# Mutational analysis of a minibinder against bacterial ribonuclease P protein

The target was the protein component of bacterial ribonuclease P.

Target sequence: MPECFAQHERIKRKTDFQRVYQEGSKRVSSSFILYSTIEQGRSYCRLGITASRKVGNAVVRNRCKRVLREIFRRHKPLLPQGMDIVVVVRRAMTEKRYHEILDEFCCALS

Starting binder sequence: QRELSRRENQQIQMQAFATIMPRYMARARRAGRPGDFSDADIERMRRDRLALIRRLERELAAQ

Computed backbone of the complex, before any changes:
Amino acid sequence: MPECFAQHERIKRKTDFQRVYQEGSKRVSSSFILYSTIEQGRSYCRLGITASRKVGNAVVRNRCKRVLREIFRRHKPLLPQGMDIVVVVRRAMTEKRYHEILDEFCCALS
Amino acid sequence: QRELSRRENQQIQMQAFATIMPRYMARARRAGRPGDFSDADIERMRRDRLALIRRLERELAAQ
Repeated sequence: MPECFAQHERIKRKTDFQRVYQEGSKRVSSSFILYSTIEQGRSYCRLGITASRKVGNAVVRNRCKRVLREIFRRHKPLLPQGMDIVVVVRRAMTEKRYHEILDEFCCALS
Repeated sequence: QRELSRRENQQIQMQAFATIMPRYMARARRAGRPGDFSDADIERMRRDRLALIRRLERELAAQ
């Protein structure tokens, strides 16, 4: 099961989101706002996603989450170990193709 | 050669990502396939990342 997105790789707790918002680097792009930090003592990366109702309905929001999860799943072997990433989806993401979102994601982490 | 600290290792890993990803993204754009990476492409990127990490480790350890 290489490149799966396991439950332990998901940021779910409010306190974990708050920590990444407070301690992490912030990068704004048209599709999202990305926060990131590197945690000591952990080898795997984690991803958390928020998408408010202003982004769209449930179908639209779930598509955005699927795209970001796929980007993470495929490219996490290339990321620094122990990285926590929180993505706050913006409405403009709904109008983008996968490769455009991938480019923004890589740029935000560079 | 000295052993690197955790912070130094993290810096090297971030530098390797920041070097490899833009390079491969640019190559894919020039080929008319922006963001289109096969499993073989991902594996090649992993190998290039590891090689770059090893080089950076040697350079930093020599300081």

All structures and effects on binding were computed, and none was measured experimentally.

## Round 1: M14R, S38T

M14R in helix 1 and S38T in the connecting loop improved predicted binding, and this variant replaced the starting design as the reference. Met14 had packed against target Pro80 and Met83, whereas Arg14 brushed a wider patch that included the polar Ser25 and Ser36. Position 38 stayed marginal. Binder Phe17 and Met21 gained packing on target Pro80 and Leu78, respectively, which may have contributed.

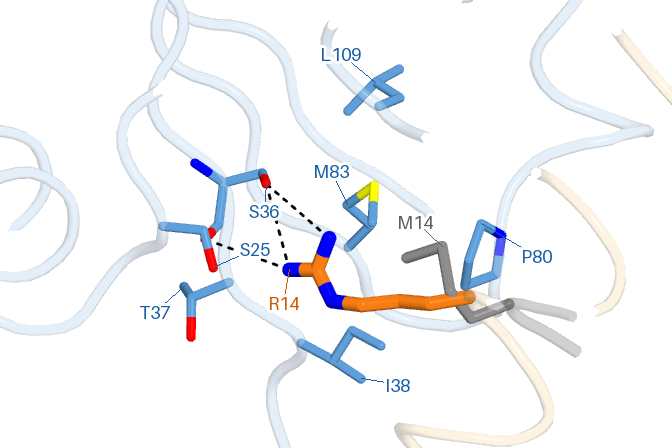
M14R near target Ser36, Pro80 and Met83, with the old side chain gray, the new one orange and target residues blue. Each close-up shows one of several predicted models, with close polar atoms joined by dashes; the text follows the consensus of the predictions, so the two can differ.

## Round 2: M25K, F37A, R49K

The M25K, F37A and R49K variant ranked far worse and was discarded. Lys25 traded methionine's packing on target Leu102 and Asp103 for a salt bridge to Asp103. Target Arg74 lost its hydrogen bond to the backbone of binder residue 37 and its salt bridge to binder Asp39. Lys49, in helix 2, still bonded to the target backbone, so the losses elsewhere seemed the likelier cause.

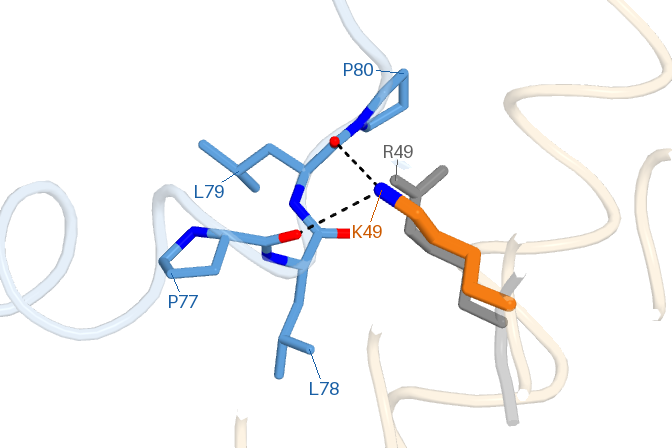
R49K beside target Pro77, Leu78 and Leu79.

## Round 3: Q10I, R14M, A18N

With Q10I, R14M and A18N in helix 1, predicted affinity decreased sharply. In the reference, Gln10 rested on target Ile38 and Ala18 on target Ser110, where a larger residue might have been crowded. The rejected variant could not be placed reliably, leaving the cause unresolved.

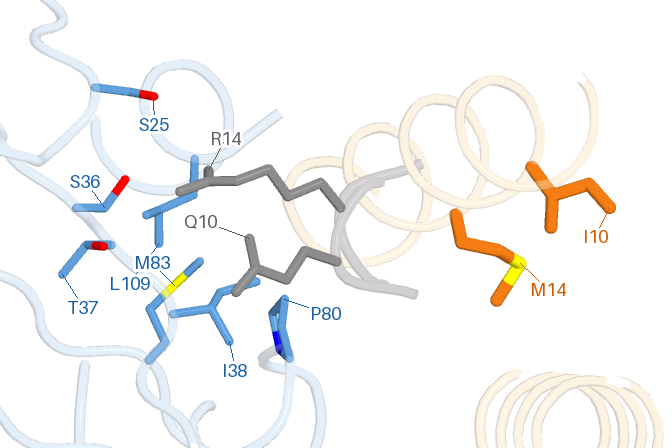
R14M and Q10I overlaid on the earlier pose, near target Ile38, Pro80 and Met83.

## Round 4: Q10E, Y24L, F37A

Q10E, Y24L and F37A gave higher predicted affinity and were carried forward. Glu10 still packed on target Ile38. Leu24 grazed target His75 and Leu78, where tyrosine had made no steady contact, and binder Met21 gained packing on His75. Ala37 kept the hydrogen bond to target Arg74, which used the binder backbone and needed no aromatic ring.

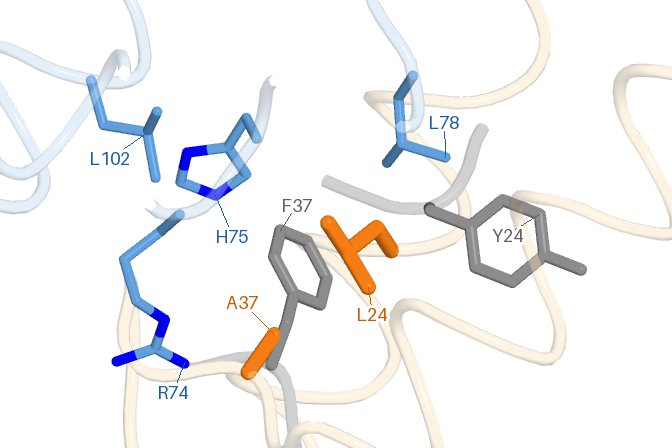
F37A and Y24L with target Arg74, His75, Leu78 and Leu102.

## Round 5: R14T, M25G, R49L

Predicted binding was greatly reduced by R14T, M25G and R49L, and the reference stood. Arg14 had hydrogen-bonded to target Ser36 and the Leu109 backbone, probably beyond threonine's reach. Glycine removed the side chain that covered target Leu102, Asp103 and Cys106, while Arg49 had lain against target Leu78. No dependable pose emerged to distinguish these effects.

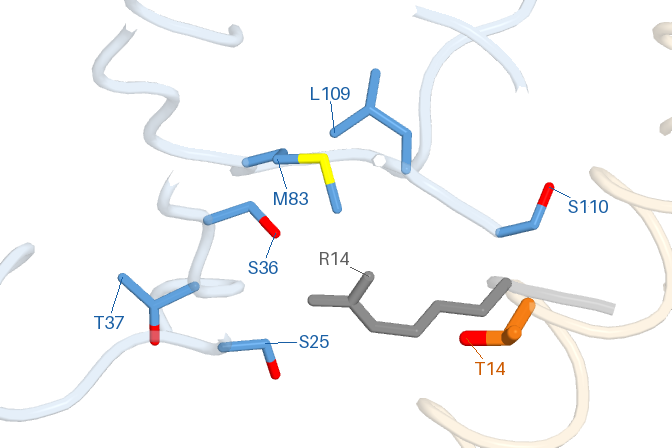
R14T superimposed on the earlier pose, near target Ser36 and Leu109.

## Round 6: I42E, R49I

The helix 2 pair I42E and R49I ranked far worse and was dropped. Ile42 and Arg49 had packed on target Pro77 and Leu78, respectively. A carboxylate beside this nonpolar patch, or a shorter branched residue at 49, may have fitted poorly, although the variant's placement was uncertain.

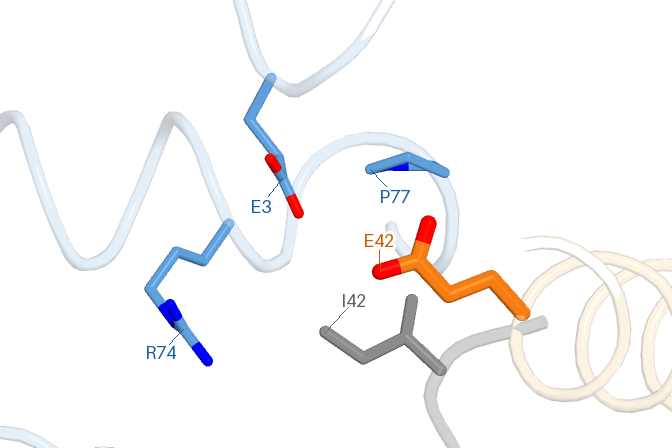
I42E with target Glu3, Arg74 and Pro77.

## Round 7: Q13L, L24A, R49I

Q13L, L24A and R49I lowered predicted affinity substantially and were not kept. Gln13 had contacted target Pro80, Arg49 had contacted target Leu78, and Leu24 had been peripheral. No credible binding mode was found. The recurrence of R49I cast suspicion on it without isolating its effect.

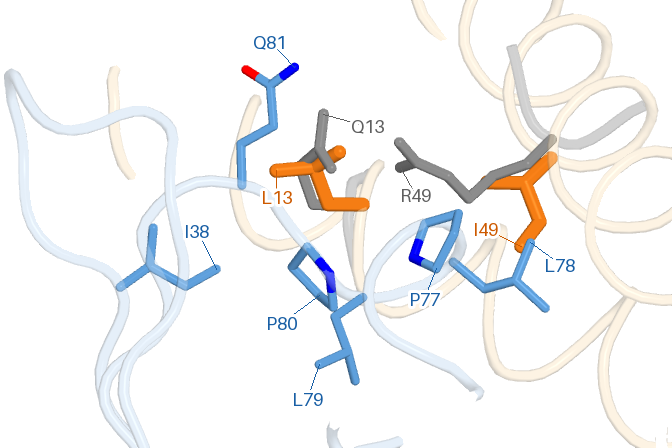
R49I and Q13L laid over the earlier pose, near target Leu78, Pro80 and Gln81.

## Round 8: F17Y, R46V

After F17Y and R46V, predicted affinity was much lower, so the reference was retained. Phe17 had nestled among target Leu78, Leu79, Pro80, Cys106 and Leu109, and Arg46 had lain on target Pro77. Burying a hydroxyl in that hydrophobic pocket was a plausible penalty, but no reliable pose was available to support this.

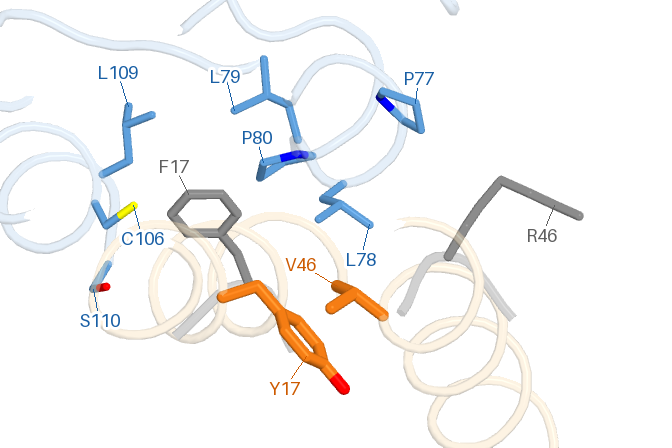
F17Y and R46V on the earlier pose, with target Pro77, Leu78, Cys106 and Leu109.

## Round 9: E10S, R14P, M45R

The combination of E10S, R14P and M45R ranked far worse and was set aside. Its geometry was uncertain. Proline could not supply arginine's hydrogen bonds and may have distorted helix 1. The other mutations shortened the side chain facing target Ile38 and introduced a charge where Met45 had covered target Leu78.

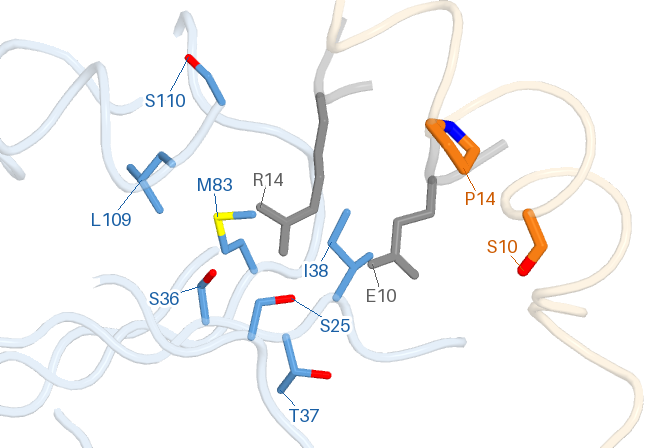
R14P and E10S mapped onto the earlier pose, near target Ser36, Ile38 and Leu109.

## Round 10: E3R, R49K

Predicted affinity increased with E3R and R49K, giving a new reference. Binder position 3, in the N-terminal loop, made no steady contact before or after. Lys49 kept arginine's packing on target Leu78 and added hydrogen bonds to the backbone of Pro77, Leu78 and Leu79. Its compact ammonium group probably suited this cluster of carbonyls, suggesting that the accompanying mutations drove the loss in round 2.

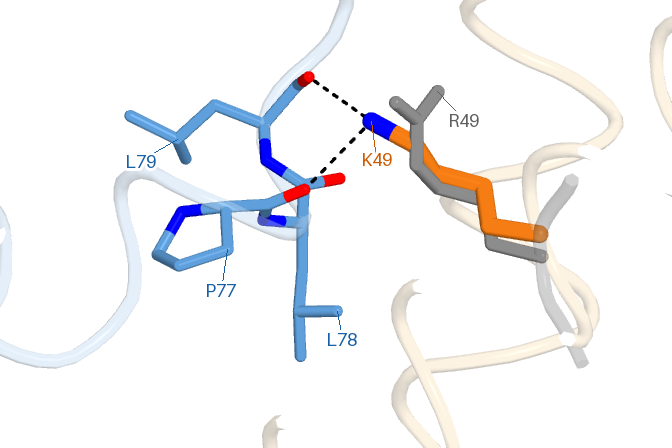
R49K with target Pro77, Leu78 and Leu79.

## Round 11: E10L, Q13A, R14M

E10L, Q13A and R14M strongly reduced predicted binding and were rejected. Glu10 had packed on target Ile38, Gln13 had bonded to the backbone of target Gln81, and Arg14 to target Ser36 and Leu109. The nonpolar replacements could form none of these side-chain hydrogen bonds, which may explain why the binder found no well-defined position.

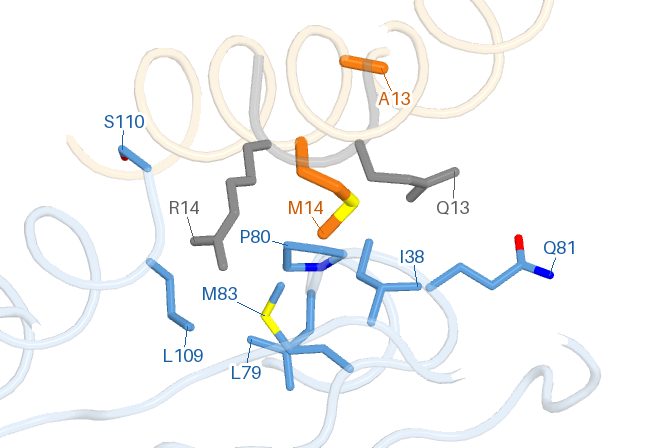
R14M and Q13A overlaid on the earlier pose, near target Gln81, Met83 and Leu109.

## Round 12: T19I, P22S, R27K

The variant carrying T19I, P22S and R27K ranked better and became the reference. None of these helix 1 positions touched the target steadily, so direct contacts did not explain the gain, though removing proline may have regularized the helix. Binder Ile20 gained packing on target Leu78, and binder Asp39 was no longer near the like-charged target Glu3. Conversely, Arg14 approached target Arg27, and Gln13 lost packing on target Gln81.

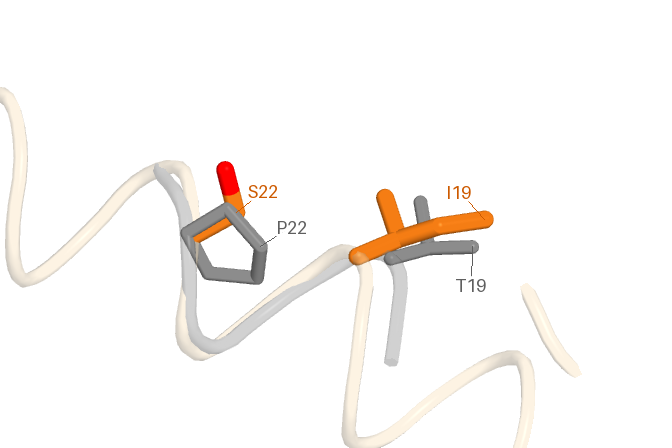
T19I and P22S, with no target residue near enough to be drawn.

## Round 13: G35M, I42W

G35M and I42W decreased predicted affinity and were not adopted. In the loop, Met35 took over from Ala37 in bonding to target Arg74, and Pro34 lost its packing on target His99. Trp42 contacted target His75 instead of Arg74, while Arg6 left target Gln40. The added bulk may have displaced the loop.

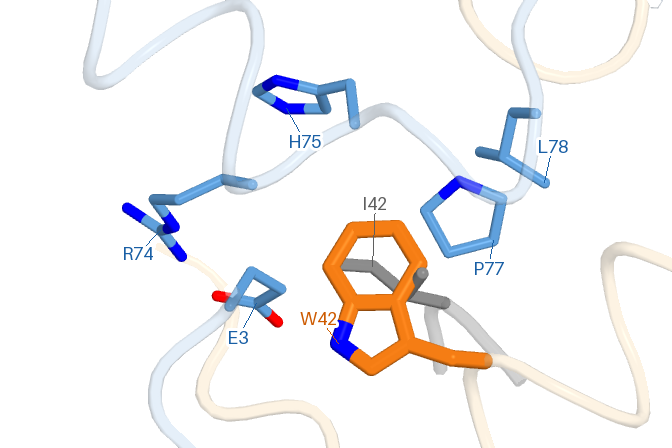
I42W among target Arg74, His75, Pro77 and Leu78.

## Round 14: I20V, A37F, M45L

Predicted binding was reduced with I20V, A37F and M45L, leaving the reference in place. Val20 and Leu45 both preserved packing on target Leu78. Phe37 leaned on target His75 but lost the backbone hydrogen bond to target Arg74. Phenylalanine had allowed that bond in earlier designs, so any penalty probably depended on its surroundings.

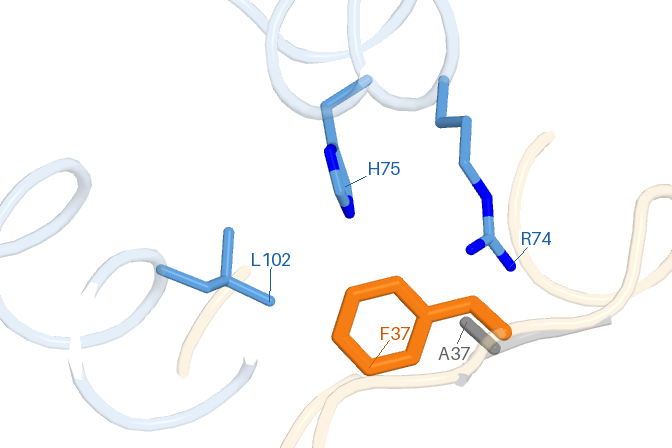
A37F near target Arg74, His75 and Leu102.

## Round 15: R6I, E10D

R6I and E10D left predicted binding essentially unchanged and were not carried forward. Ile6 and Asp10 packed on target Gln40 and Ile38, respectively, as their predecessors had, suggesting that this end of helix 1 tolerated some variation.

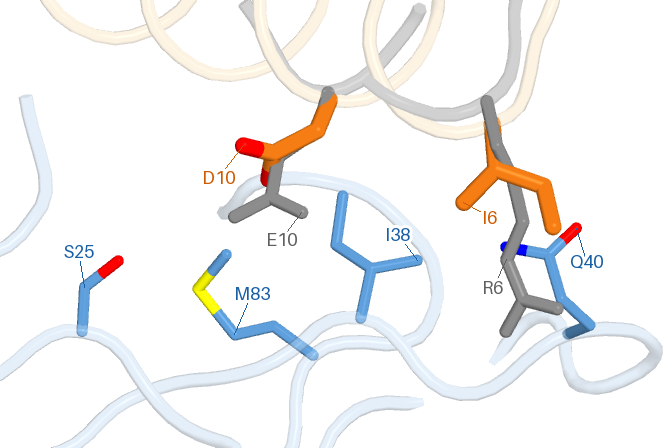
E10D and R6I beside target Ile38 and Gln40.

## Round 16: R14W, K49R

With R14W and K49R, the design ranked far worse than the reference. Trp14 packed on target Ile38, Met83 and Leu109 but lacked arginine's hydrogen bonds. Arg49 bonded to the backbone of target Leu78 and Leu79 but not Pro77. Binder Gln13 lost contacts with target Ile38 and Gln81, and Phe17 with target Cys106, possibly because the bulky indole shifted helix 1.

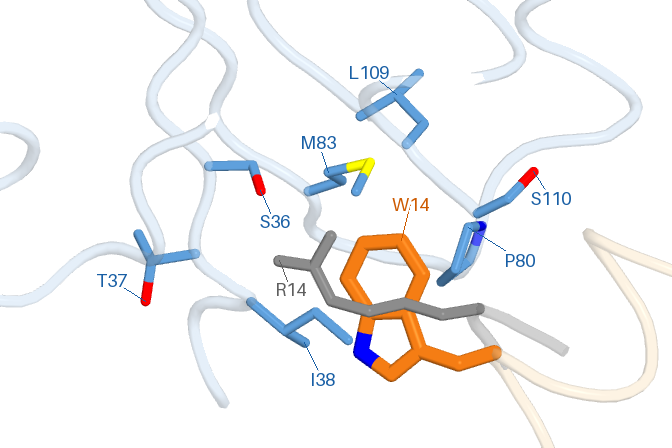
R14W with target Ser36, Ile38, Met83 and Leu109.

## Final design and interface requirements

The round 12 design was the best overall and ranked far better than the start, with a confidently predicted interface. It carried E3R, Q10E, M14R, T19I, P22S, Y24L, R27K, F37A, S38T and R49K.

Final binder sequence: QRRLSRRENEQIQRQAFAIIMSRLMAKARRAGRPGDATDADIERMRRDKLALIRRLERELAAQ

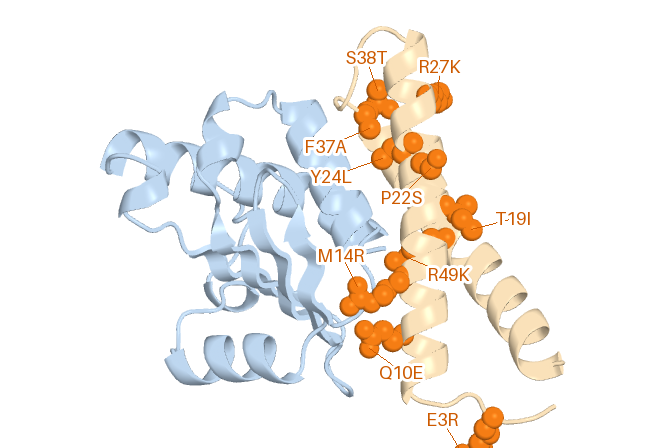
The final complex, with the target pale blue, the binder pale orange and side chains that differ from the start as orange spheres.

Because mutations were always combined, preferences at single positions remained inferences. The predictions favored a hydrophobic center, with binder Phe17 in the pocket between target Leu78 and Leu109. Binder Ile20, Met21, Ile42 and Met45 surrounded target Leu78, and Met25 covered target Leu102.

Around this center, the predictions favored hydrogen-bond donors able to reach the target backbone: binder Gln13 to Gln81, Arg14 to Ser36 and Leu109, and Lys49 to Pro77 through Leu79. Small loop residues at 35 and 37 suited the backbone bond to target Arg74. Lower-ranking designs pointed to changes to avoid: replacing Arg14, placing aliphatic residues at 13 or 49, adding polarity at 17, 25, 42 or 45, and adding bulk in or beside the loop.